The target is a *Streptomyces* deazaflavin-dependent oxidoreductase of the nitroreductase family, and the binder is a nanobody.

Target sequence: MTGRGTPQGYGSRAEYNIPIINEYRANSAEKGPDERGAGLLLLTTTGARSGLPRTSPLGYSTDAGRLVVVGAKGGTPSHPDWYRNLLANPEVTVEQGSETFHARATEVTGTERNRLYAQHLGLFPDYRDYEQKTDRVFPVVVLERIDG

Starting nanobody: QVQLVESGGGSVQAGGSLRLSCAASGYTSGRYLMGWFRQAPGKEREGVAALVTSSGTTYYADSVKGRFTVSLDNAKNTVYLQMNSLKPEDTALYYCAAPRLWSGRSGPDILKEYWGQGTQVTVSA

Structure prediction before any mutation:
Amino acid sequence: MTGRGTPQGYGSRAEYNIPIINEYRANSAEKGPDERGAGLLLLTTTGARSGLPRTSPLGYSTDAGRLVVVGAKGGTPSHPDWYRNLLANPEVTVEQGSETFHARATEVTGTERNRLYAQHLGLFPDYRDYEQKTDRVFPVVVLERIDG
Amino acid sequence: QVQLVESGGGSVQAGGSLRLSCAASGYTSGRYLMGWFRQAPGKEREGVAALVTSSGTTYYADSVKGRFTVSLDNAKNTVYLQMNSLKPEDTALYYCAAPRLWSGRSGPDILKEYWGQGTQVTVSA
């Protein structure tokens, strides 16, 4: 009885996210996108039930100046809470490097979703492993700055 | 590739102690958050304790503060979880994890999670 590595379809990194968020904010000046247009951002959504701010660290890719995030949640069977939250309230806050700004989140579907997802996979190949863990189709969301 | 191997699980009576070890190999440069999660049957996985390797900063779940201590032996690339004053509620499969915070570049490793196989802790009344 072994081989129980990372449990499939279980668990959340919610408690683990607090240390990641703290370390991101302590070192934000070094976290702009790399030369391929990929990086790490913090996404703050309004909790769909609670109304309270919920912050998640997410890898992002870029496309035509837009930020692209994918709701893989490590291949768990449920969509991440941040995705459900932005469906209820698509105005979100983004921390990217040392900048904090408001953005509008838009889910992308169809051919455009597949194009953006393929670009994201090219930068984050682990998402292919996440696909193997679930039948869930990962939502692809574009974040566009809406304040000045 | 980062590989993680947990050990030290077992059965103990309430009030007892255990020390879990997580030996890590295949490190590259960068900051890591090394830590422990646990999952009991029928419950969601939860974070227990974590340590940032570069700064030594530690984090604990409220349910284990004062009872559990996470530490790092850099020479052995091993993270320890010392568990004292164990309670039946601590019964769970304990996992070591080392998600990479970043390496000075963005890319495939920026949020990659490395997980061990888990080690069982059973605390009897």

Numbering runs sequentially along each chain, without an antibody scheme. The site on the target combines a helical stretch bearing R13, Y16, P19, I20 and E23, a loop around E30, a nonpolar strand surface at A38–L40, P57 and L58, and the nearby F124 and D126. All structures and outcomes here come from computational prediction, not from an assay.

The T57N/P99V variant shows better predicted binding and becomes the template. In CDR2, N57 only grazes target E23, as threonine did. In CDR3, P99 rested against target Y16, whereas valine lightly touches I20. The nanobody shifts: its R31 switches salt-bridge partner from target E30 to E23, L33 reaches target I20, and Y59 hydrogen-bonds to target N22. Removing proline may let the loop settle differently, but neither mutation is tested alone.

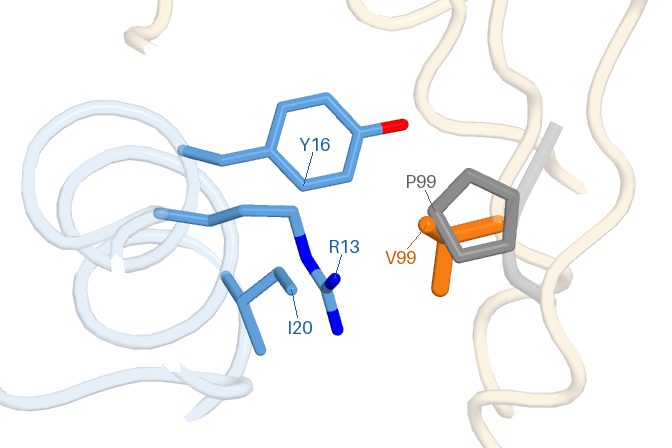
P99V beside target R13, Y16 and I20, with the old side chain gray, the new one orange and target residues blue. Here and below, any dashes link polar atoms that lie close in one sampled model; only those that persist from model to model count as bonds in the text.

With W102M/P108D, the modelled association seems to hold, and the template stays as it is. In CDR3, methionine lies against target E30 where tryptophan covered E23, Y24 and L40, while position 108 remains peripheral, near target R36. Binder Y59 also loses its hydrogen bond. The contacts do not explain why these losses cost so little.

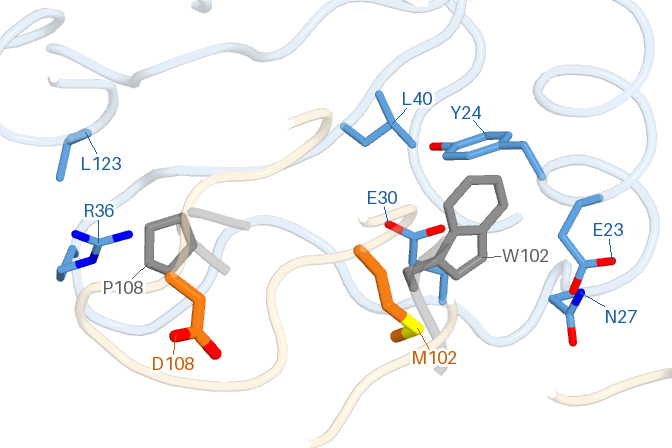
W102M/P108D with target E23, Y24, E30, R36 and L40.

Applied to the template, V52E is predicted to be detrimental to binding. This CDR2 valine sits against target E23, so glutamate would plausibly bring two negative charges together. The variant cannot be placed reliably, leaving its actual contacts unknown.

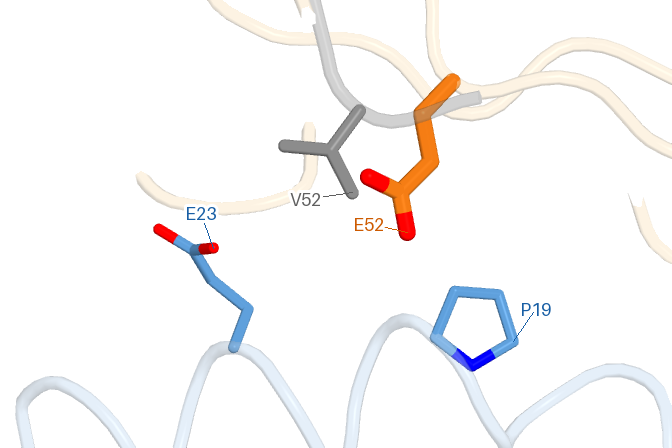
V52E beside target P19 and E23.

The Y59F variant shows essentially unchanged predicted binding and is not kept. Without its hydroxyl, the CDR2 ring cannot hydrogen-bond to target N22, but it lies against both N22 and P19. As the pose adjusts, binder P108 and I110 meet target P125 and F124, respectively. The hydrogen bond appears either dispensable or compensated.

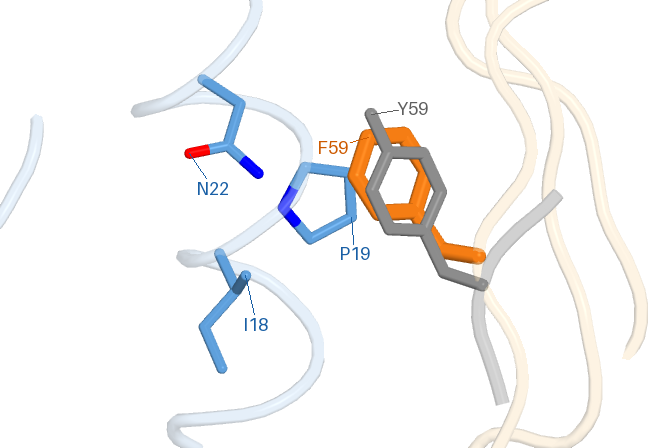
Y59F with target I18, P19 and N22.

With G104A, the computed association seems to stay level, so the template retains glycine. Either residue at this CDR3 position only brushes target E30. Although the pose moves, the added methyl apparently finds little to engage.

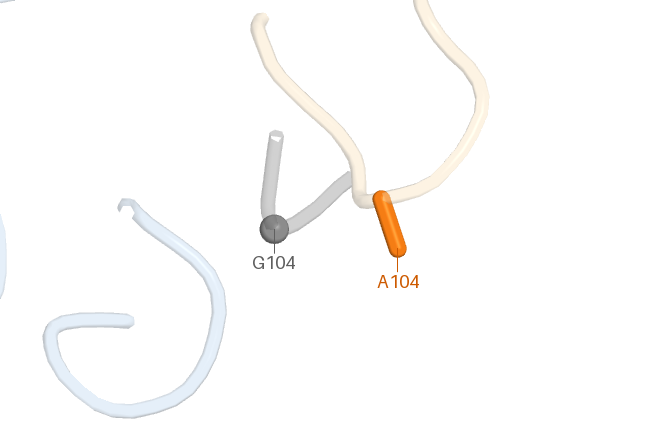
G104A, with the old binder laid onto the new pose and no target residue close enough to draw.

K112I is predicted to be detrimental to binding the target. The CDR3 lysine forms a salt bridge with target D126, whereas isoleucine finds no lasting partner. The shifted pose also brings target K31 against binder W102 and close to the like-charged binder R31. Losing the ion pair is the simplest explanation.

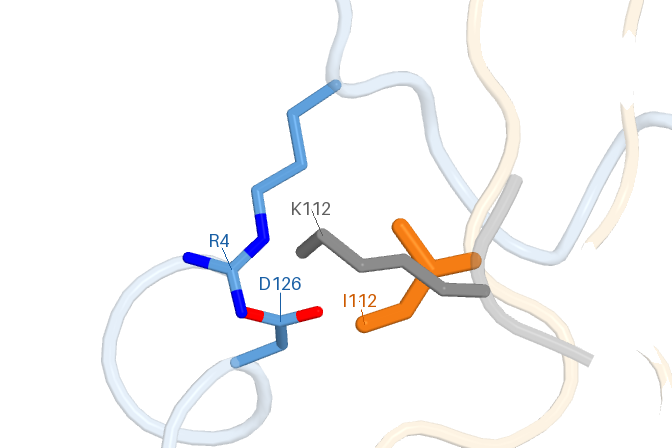
K112I with target R4 and D126.

The L33R/A97Y variant shows poorer predicted binding. In CDR1, leucine covers target P19 and I20, while arginine keeps only P19. In CDR3, Y97 just reaches target Y16, where alanine had no stable contact. A charged side chain probably suits the nonpolar P19/I20 patch poorly, though the bulky tyrosine could also be responsible.

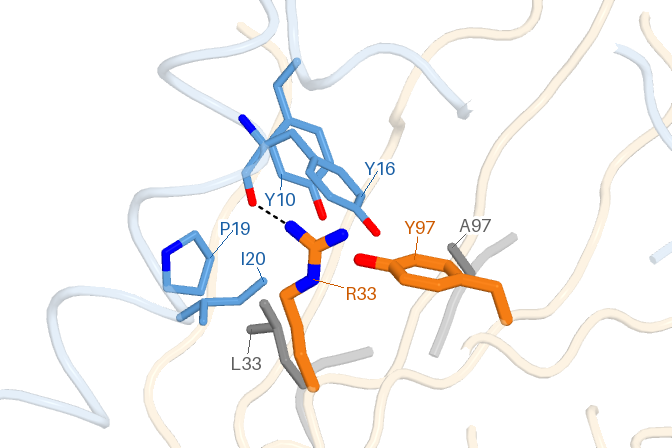
L33R/A97Y with target Y10, Y16, P19 and I20.

With K112L, the modelled association seems to deteriorate. Leucine, like isoleucine, gives up the bridge to target D126 and makes no consistent contact. Binder N57 and Y59 gain hydrogen bonds to target E23, but other interactions disappear, including binder R31's salt bridge. Two aliphatic replacements now suggest that the charge at 112 matters, and lysine stays.

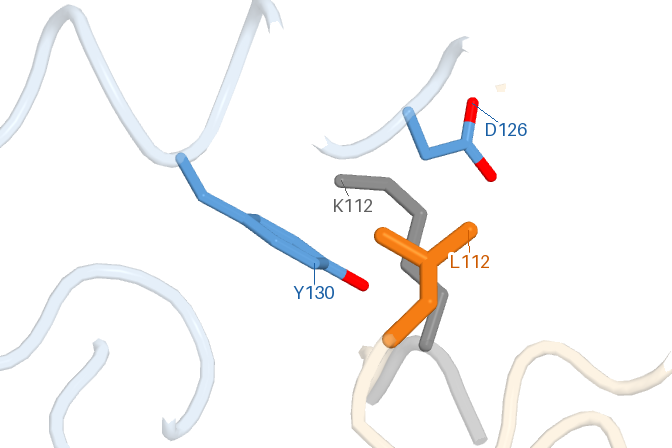
K112L with target D126 and Y130, the old binder laid onto the new pose.

Applied to the template, L101R/S106F is predicted to be severely detrimental to binding. In the template's CDR3, L101 rests on target E23, while S106 hydrogen-bonds to target E30 and sits against G39. The variant has no dependable pose. Phenylalanine removes a hydroxyl and may crowd the interface, but its effect cannot be separated from arginine's.

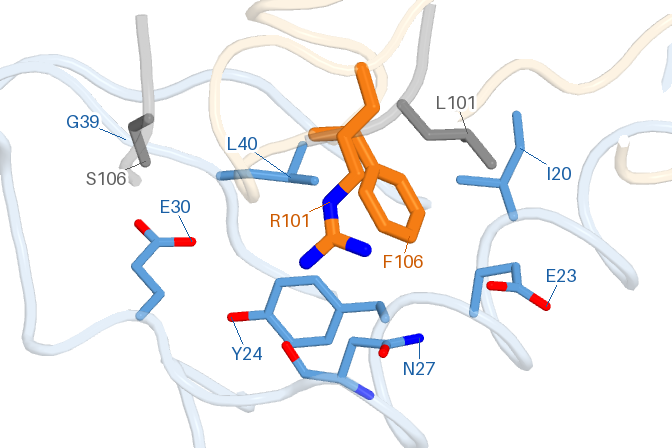
L101R/S106F laid onto the earlier design's pose, with target E23, Y24, E30, G39 and L40.

The L101K/I110L variant shows much poorer predicted binding. It alters the CDR3 residues lying against target E23 and L40, respectively, and again the placement is uncertain. One might expect a positive residue at 101 to pair with target E23, yet both variants carrying one fare badly. Leucine's packing may matter more, although each has a second mutation that could account for the loss.

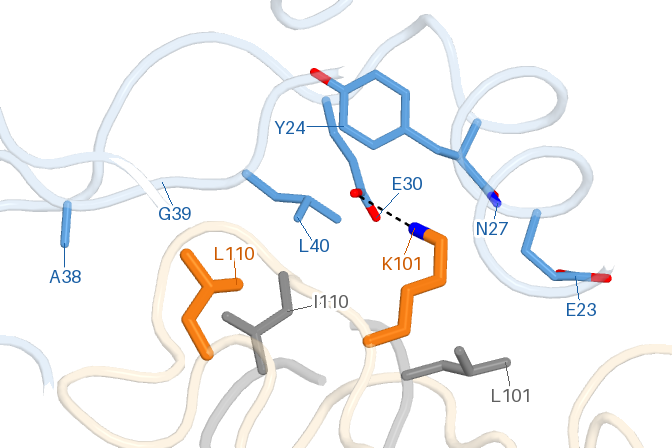
L101K/I110L with target E23, Y24, A38, G39 and L40.

With G35Y, the modelled association seems to improve, and this becomes the template. Glycine at this CDR1 position had no persistent contact. Tyrosine lays its ring against target Y16 and P19 and hydrogen-bonds to the Y16 backbone, while binder P108 picks up target P125. The ring probably fills unused space beside the helix, with the hydroxyl fixing its position.

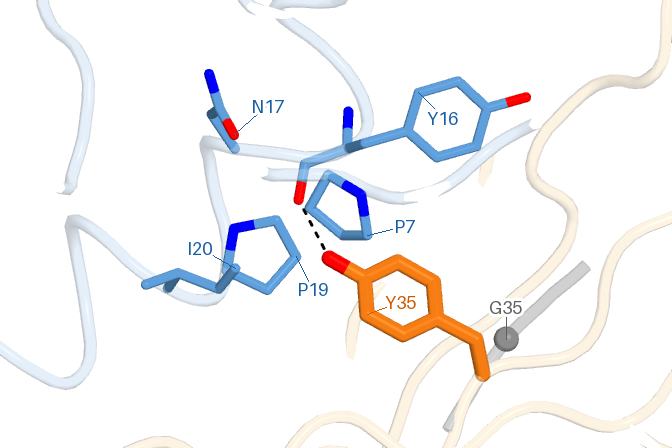
G35Y with target Y16, N17, P19 and I20.

Applied to this new template, L111G is predicted to weaken binding. The CDR3 leucine spans target I20, L40 and P57, linking the helix and strand surfaces. Glycine holds none of them, and its neighbours P108 and I110 lose packing too. Removing the side chain likely leaves a hydrophobic gap and loosens the loop.

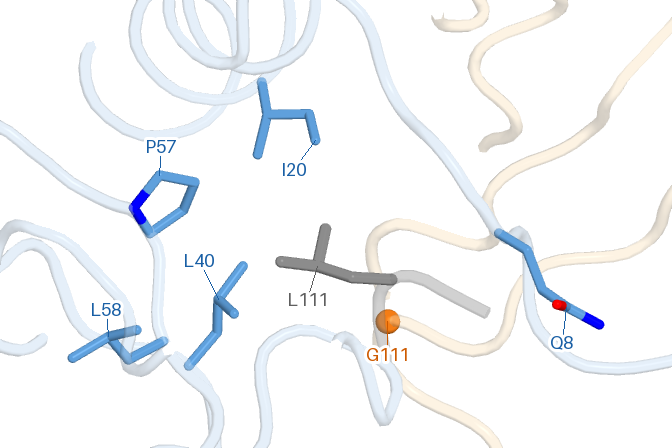
L111G with target I20, L40, P57 and L58.

The L33I variant shows better predicted binding and is carried forward. Both isomers contact target P19 and I20, so the contacts alone do not explain the gain. The β-branched side chain may simply fit this patch more snugly.

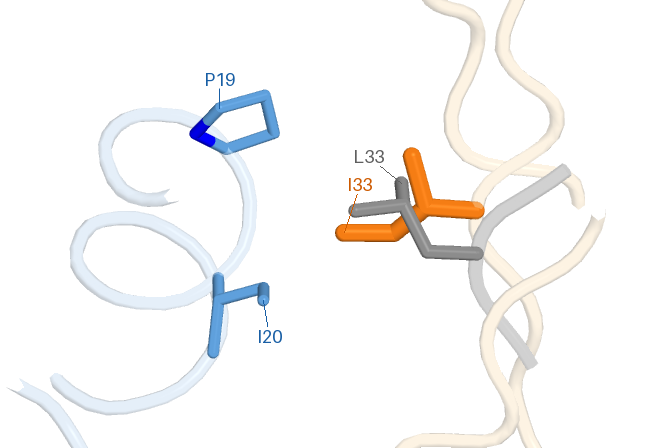
L33I beside target P19 and I20.

With G107V/I110A, the computed association seems to improve, and both CDR3 mutations enter the template. Glycine only skimmed target D34, R36 and F124, whereas valine nestles against A38, G39, L40 and F124. Alanine at 110 keeps target L40 but releases G39. In the adjusted pose, binder G47 makes a backbone hydrogen bond to target E15, and V99 meets target I20. Valine's nonpolar packing is an attractive explanation, though shrinking 110 may help make room.

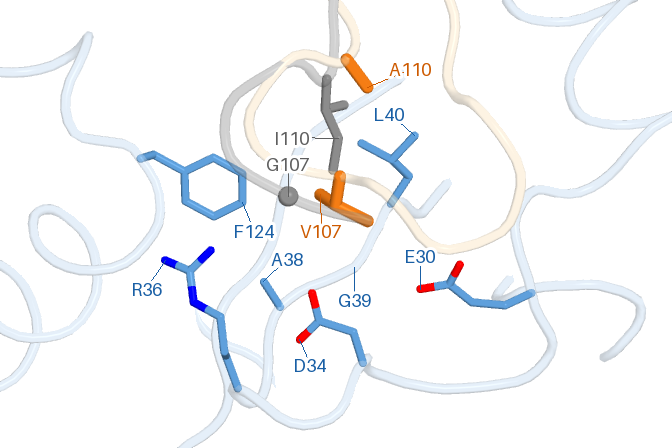
G107V/I110A with target D34, R36, A38, G39, L40 and F124.

Y59N/L111I is predicted to be strongly detrimental to binding. Binder Y59 lay across target I18 and P19 and hydrogen-bonded to N22, but asparagine scarcely reaches P19. Binder L111 engaged target L40, P57 and L58, but isoleucine only grazes P57. Binder V107 also loses target A38 and F124. Two separate patches erode together, so neither mutation can take the whole blame.

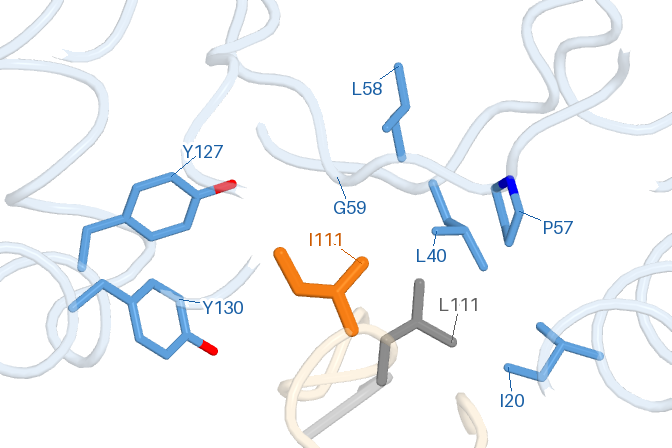
L111I with target I20, L40, P57 and L58.

The Y35F/V107T variant shows poorer predicted binding. Phenylalanine keeps the ring contacts with target Y16 and P19 but forfeits the backbone hydrogen bond. Threonine keeps target G39 and L40 but loses A38 and F124, and binder V99 comes off target I20. Removing a paired hydroxyl and adding one on a nonpolar surface could each contribute.

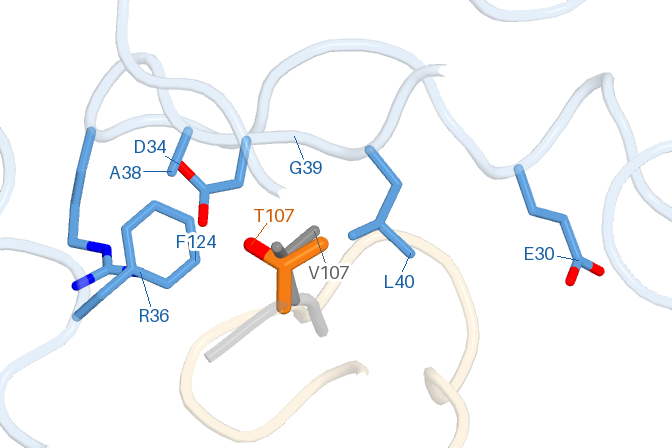
V107T with target A38, G39, L40 and F124.

The best design overall carries L33I/G35Y/T57N/P99V/G107V/I110A. It is predicted to bind far better than the starting nanobody, with a confidently modelled interface.

Final sequence: QVQLVESGGGSVQAGGSLRLSCAASGYTSGRYIMYWFRQAPGKEREGVAALVTSSGNTYYADSVKGRFTVSLDNAKNTVYLQMNSLKPEDTALYYCAAVRLWSGRSVPDALKEYWGQGTQVTVSA

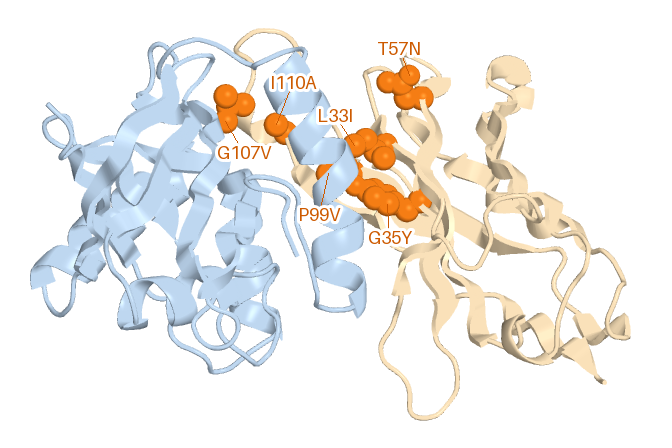
The final complex, with the target pale blue, the binder pale orange and side chains that differ from the start as orange spheres.

The predictions favor a binder that covers two nonpolar patches. On the target's Y16/P19/I20 helix, they favor isoleucine at binder position 33, a tyrosine at 35 that can reach the backbone, and an aromatic ring at 59, supported by V99 and framework F37 and W115. On the target's strands and F124, they favor binder V107 together with a small A110, and leucine at 111. Around this packing, binder K112, R31 and E113 pair with target D126, E23 and R13, respectively, although only K112 is tested directly.

The changes to avoid are an aliphatic residue at binder position 112, glutamate at 52 and loss of the side chain at 111. With less certainty, since they come in pairs, the predictions also disfavor positive charge at 33 or 101, bulk at 97 or 106, and small polar residues at 59 or 107. Even beside the target's acidic E23, they favor keeping binder V52 and L101 hydrophobic and leaving the salt bridge to R31.